Q: The target is a cysteine-rich secretory protein family protein from Thalassovita.

Target sequence: MKILRKSALVSAAAALLLSACVSSEPAQYQSTSNSRQASNGDLHQSLNAERAARGLGSVRADATLARAAAAHARDMAQKNYFSHYEPDGGTPVTRVNEAGGCRASVSENIAMKWNDDMKVFWAWMGSPGHYKNMMGKKYTRYGMGEYGGYYVMVLAGPCV

Starting binder sequence: RRRFRRLLRRLRRLLRRRDGDDDDAVDAAAADDDGDGRLYLPVVPEDDNTPVVFAVNTLDEGLALYDVAQAEGFEAGLIAVN

A: All structures and binding changes described here are computed, not measured.

Q: The binder's Y40 rests against the target's H130. Would Y40R be a step backward?

A: No, it is a predicted step forward and becomes the current lead. R40 finds no lasting partner, but the binder shifts, bringing its P51 and V53 onto the target's W114 as its P42 lets go. The gain may come from that repositioning.

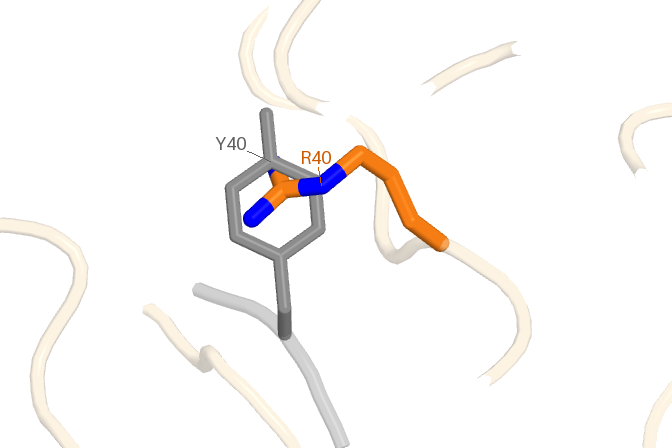
Y40R, with the old side chain gray and the new orange; target residues, blue in other close-ups, are too distant to appear. Throughout, dashed lines are the polar contacts of just the one model drawn; a bond that most other predictions lack is treated as absent in the text.

Q: A80 touches the target's F82 and I110, with backbone hydrogen bonds to I110 and H130. What happens to affinity with A80S?

A: Predicted affinity holds steady, so the lead stays. Serine keeps those contacts and adds a hydrogen bond to H130, which may only repay the cost of taking its hydroxyl out of water.

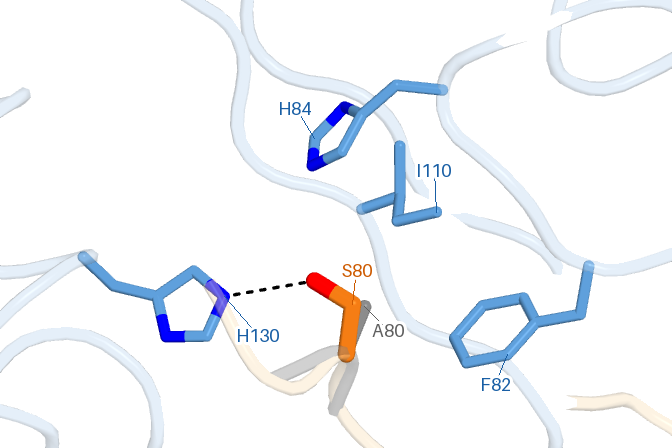
A80S with the target's F82, H84, I110 and H130.

Q: R1N/A30G/G37N/A80S combines that serine with mutations at three positions lacking stable target contacts. Does this variant hold on more tightly?

A: Seemingly yes, by prediction, and all four are carried forward. S80 again bonds to the target's H130, while the other three remain unengaged. Since A80S alone makes little difference, the contacts don't explain the gain.

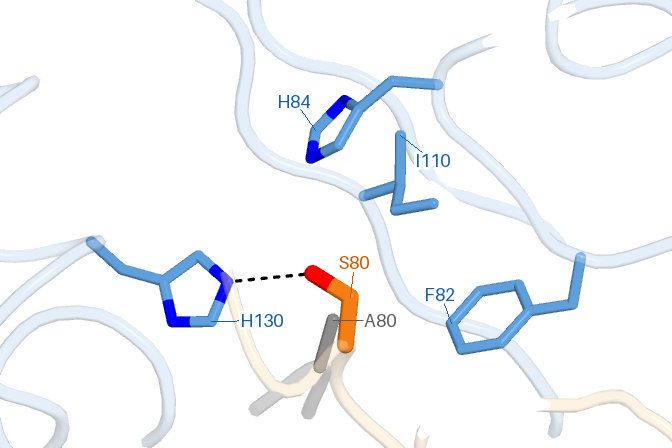
A80S, overlaid on the new pose, with the target's F82, H84, I110 and H130.

Q: N1 has no settled partner, and E75 forms a salt bridge with the target's K119. Is N1S/E75D an upgrade or a downgrade?

A: Neither; it is modelled as a sideways move and is not kept. S1 stays free, and the shorter aspartate still reaches K119, apparently doing the same job.

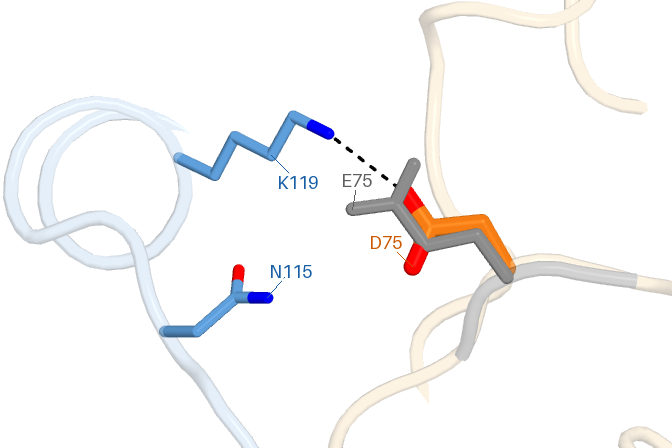
E75D with the target's N115 and K119.

Q: Neither R40 nor the loop residue V44 steadily touches the target. Should R40Y/V44F go into affinity maturation?

A: Yes; it boosts predicted binding greatly and becomes the current lead. Y40 returns to the target's H130, and F44 nestles against W114, K119, W122 and A123. The pose shifts, and the binder's N37 now hydrogen-bonds to the target's S83 and H84 backbone. A large aromatic ring plausibly suits the tryptophan-rich patch, though this round cannot divide the credit between the mutations.

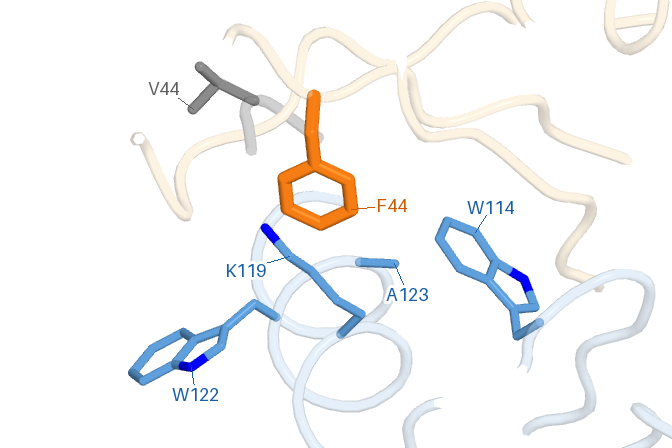
V44F with the target's W114, K119, W122 and A123.

Q: Alongside F44, the binder's P42 touches the target's W114 and A123, L63 meets K113, and E75 pairs with K119. Does P42A/F44L/L63Y/E75G bind less well than the current lead?

A: Yes, it is predicted to, and is dropped. L44 misses the target's W122 and A123, A42 loses A123, and G75 cannot form the salt bridge. Those losses probably outweigh additions such as Y63 reaching the target's M112.

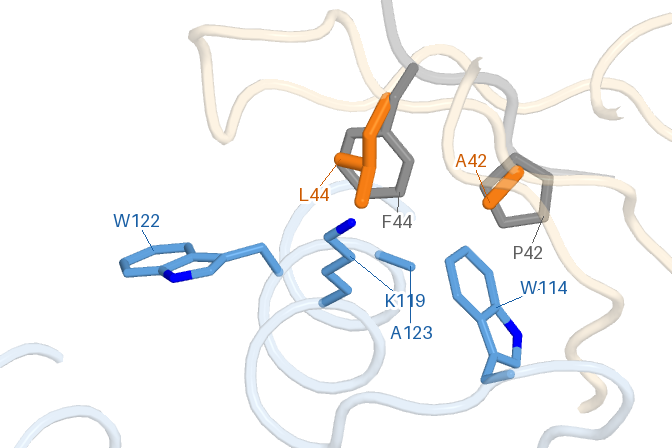
F44L and P42A with the target's W114, K119, W122 and A123.

Q: D34 grazes the target's G129, N49 contacts K119 and W122, Y66 meets K113, and N82 bonds to H84, Y85, E108 and N133. Would D34G/N49D/Y66I/N82S be a step backward?

A: No, the prediction is more like standing still, and the lead stays. G34 has no regular partner, D49 forms a salt bridge with K119, and I66 still meets K113. S82 loses the Y85 bond but keeps its backbone bonds, so most of the interface seems preserved.

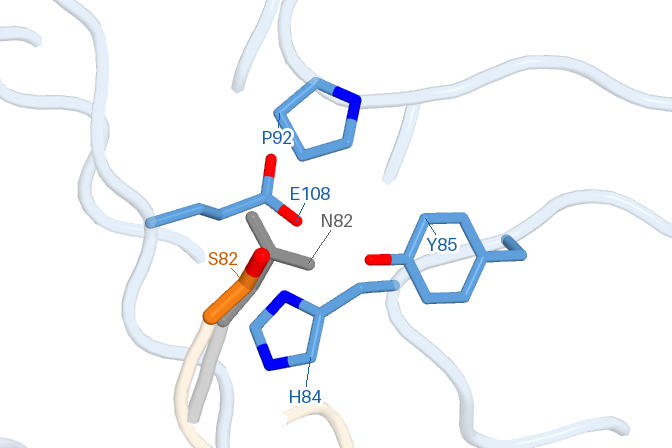
N82S with the target's H84, Y85, P92 and E108.

Q: N37 bonds to the target's S83 and H84 and leans on Y85. What does N37D do to affinity?

A: Computed affinity is about level, so N37 stays. Similarly shaped aspartate keeps both hydrogen bonds, which may be enough, although the Y85 contact goes and the binder's S80 and N82 lose some bonds.

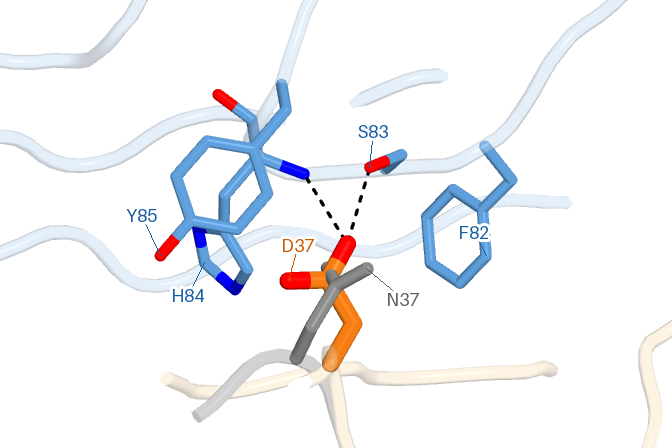
N37D with the target's F82, S83, H84 and Y85.

Q: In a binder loop, D48 brushes the target's K119 and P51 lies against G126. Does D48P/P51K grip more tightly?

A: Seemingly not; its modelled grip loosens sharply, and it is set aside. P48 has no stable contact, K51 only skims the target's A15, and the binder shifts, losing N37's hydrogen bonds. Proline restricts the backbone, so adding one and removing another may reshape the loop.

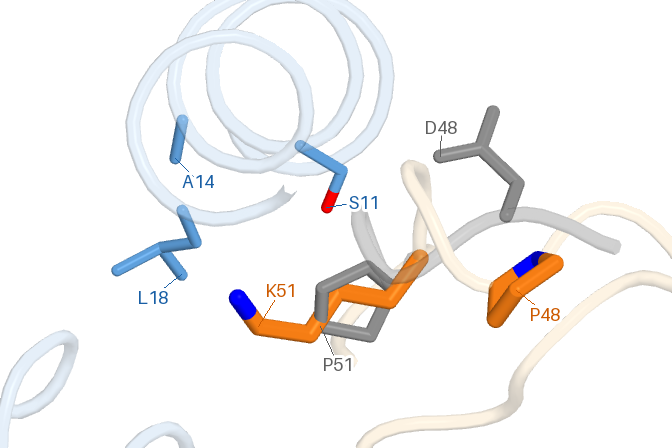
P51K and D48P with the target's S11, A14 and L18.

Q: N82 bonds to the target's Y85 by its side chain, and to H84, E108 and N133 by its backbone. Is N82Y an upgrade or a downgrade?

A: Neither, in the prediction, so it is left out. Tyrosine gives up the Y85 bond and spreads across the target's Y85, P92, S107 and E108. The backbone bonds persist, as with serine, suggesting that the side chain matters little here.

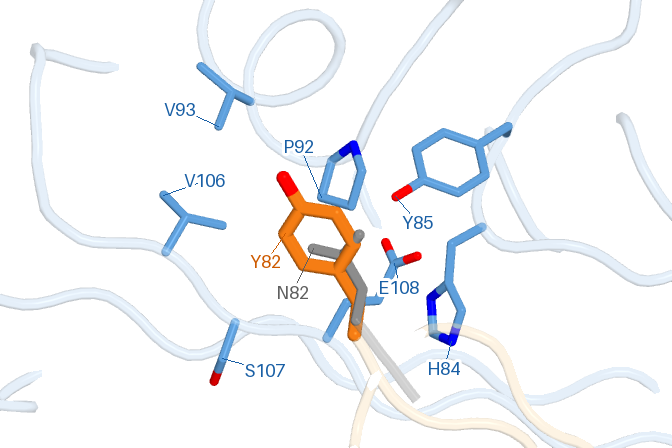
N82Y with target residues including H84, Y85, P92, S107 and E108.

Q: N49 hydrogen-bonds to the target's K119 and touches W122. Does N49D alone belong in affinity maturation?

A: It is optional; predicted binding seems unaffected, and the lead keeps N49. Aspartate retains W122 and forms a salt bridge with K119, perhaps trading one polar interaction for another of similar worth.

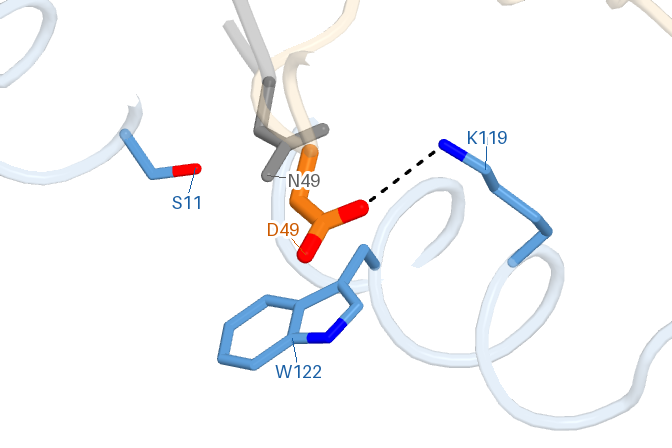
N49D with the target's S11, K119 and W122.

Q: L78 lies against the target's M112, with backbone bonds to M112 and W114. Does L78Q bind less well than the current lead?

A: Yes, weaker binding is expected, so leucine stays. Glutamine keeps those contacts and reaches the target's F82, but the binder's S80 and N82 lose hydrogen bonds. A polar amide probably sits poorly on this greasy surface and unsettles the strand.

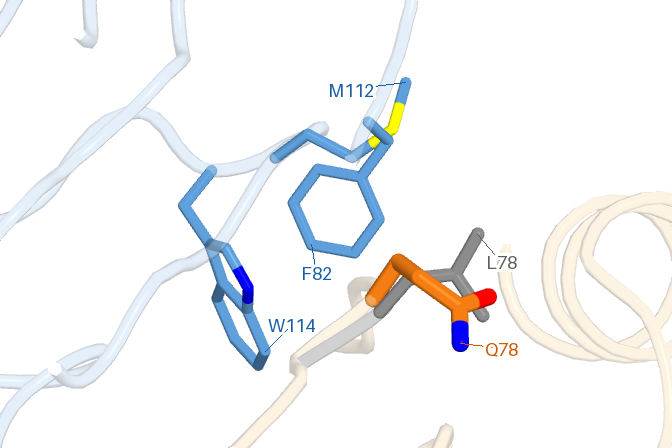
L78Q with the target's F82, M112 and W114.

Q: D36 bonds to the target's Y85, F44 covers the tryptophan patch, V53 grazes G126 and S127, and L63 meets K113. Would D36P/F44L/V53P/L63Y set the binder back?

A: Yes, predicted binding worsens greatly, and none is kept. P36 loses the Y85 bond, L44 again misses the target's W122 and A123, P53 skims G126, and Y63 adds M112. The binder's N37 and N49 also lose hydrogen bonds. Reduced packing and backbone strain from the prolines could both contribute.

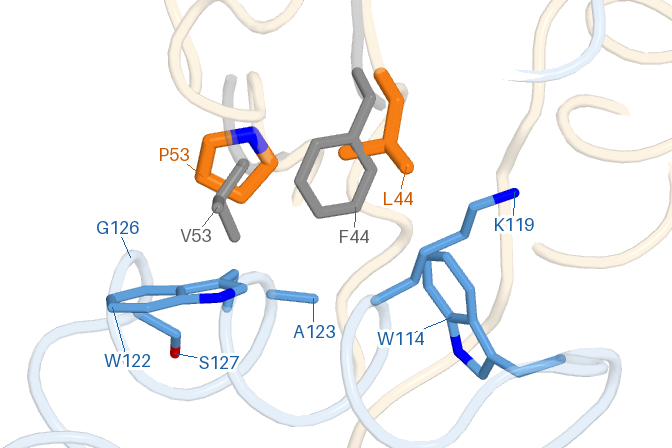
F44L and V53P with the target's W114, K119, W122, A123, G126 and S127.

Q: E75 both leans on the target's K119 and pairs with its charge. How does affinity respond to E75D alone?

A: It holds steady in the model, leaving the lead unchanged. Aspartate loses the packing but keeps the salt bridge, so either acid seems to serve.

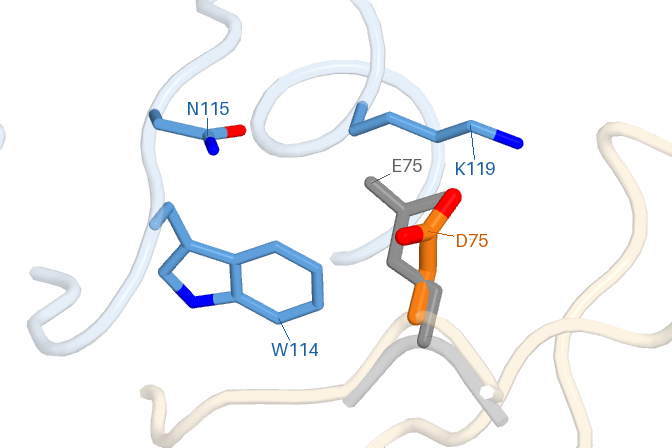
E75D with the target's W114, N115 and K119.

Q: A76 lightly touches the target's K113 and W114, while I79 sits among A111, A123, W124 and H130. Does A76K/I79L hold on more tightly?

A: Seemingly not; its predicted hold is far weaker, and it is discarded. K76 remains peripheral, while L79 loses A111 and H130 and picks up W114. The binder shifts and loses N37's hydrogen bonds. Isoleucine's branching may fit this site better, though placing lysine near the target's K113 could also hurt.

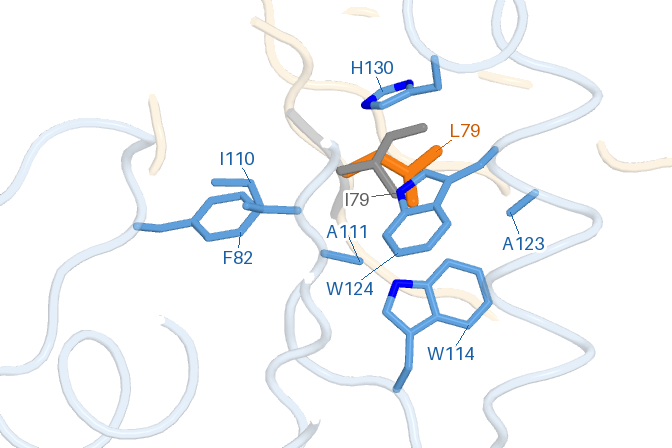
I79L with target residues including A111, W114, A123, W124 and H130.

Q: Y40 meets the target's H130, E75 pairs with K119, A76 brushes K113 and W114, and L78 lies along M112. Is Y40E/E75A/A76E/L78M an upgrade or a downgrade?

A: A large predicted downgrade, so the lead stands. The variant cannot be placed reliably on the target, leaving its contacts unknown. Removing an aromatic contact and a salt bridge together may be part of the cause.

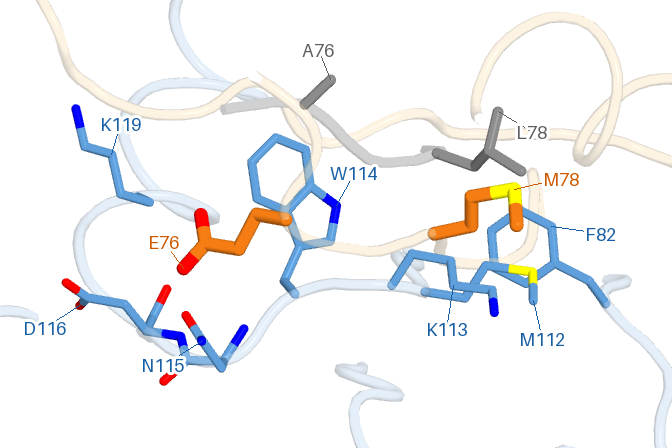
L78M and A76E, laid onto the earlier pose, with target residues including F82, M112, K113 and W114.

Q: N37 holds the target's loop at S83, H84 and Y85. Should N37Y go into affinity maturation?

A: No; it seems to undermine predicted binding. Tyrosine makes no lasting contact, perhaps being too bulky to fit there. The binder's S80 and N82 lose bonds too, but they do so harmlessly with N37D, which points to position 37's own contacts as the difference.

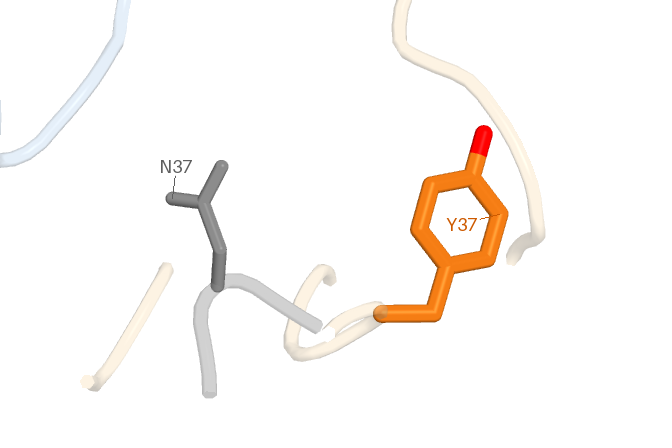
N37Y, with no target residue near enough to be drawn.

Q: Which design comes out best overall?

A: The lead from round five, predicted to bind far better than the start, with a confidently modelled interface. It carries R1N/A30G/G37N/V44F/A80S, with Y40 restored.

Final binder sequence: NRRFRRLLRRLRRLLRRRDGDDDDAVDAAGADDDGDNRLYLPVFPEDDNTPVVFAVNTLDEGLALYDVAQAEGFEAGLISVN

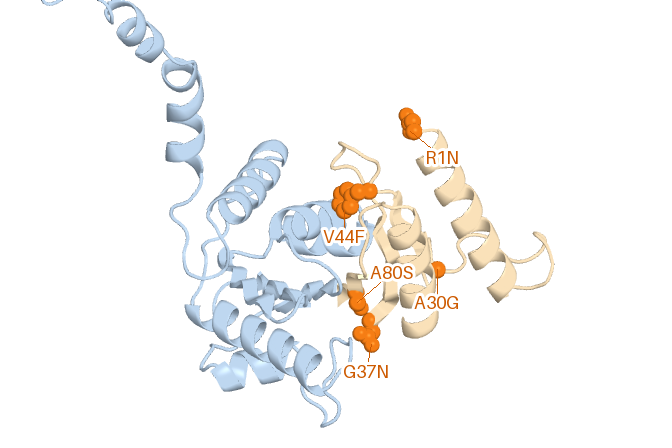
The final complex, with the target pale blue, the binder pale orange and side chains that differ from the start as orange spheres.

Q: What does this target want from a binder?

A: The predictions favor a binder strand at positions 78 to 82 that pairs with the backbone of the target's E108, I110 and M112. Hydrophobic leucine suits 78 and isoleucine probably suits 79, while 80 accepts alanine or serine and 82 tolerates varied side chains.

Around that strand, they favor F44 and P42 on the target's tryptophan patch, Y40 against its H130 in this pose, and asparagine or aspartate at 37 to bond with its S83 and H84. The target's K119 is well served by either acid at binder position 75 and by asparagine or aspartate at 49.

They argue against a bulky ring at 37 or a polar amide at 78. Shrinking F44, swapping I79 for leucine, removing the acid at 75, and adding or removing prolines near the interface also look risky, though each appears only alongside other mutations.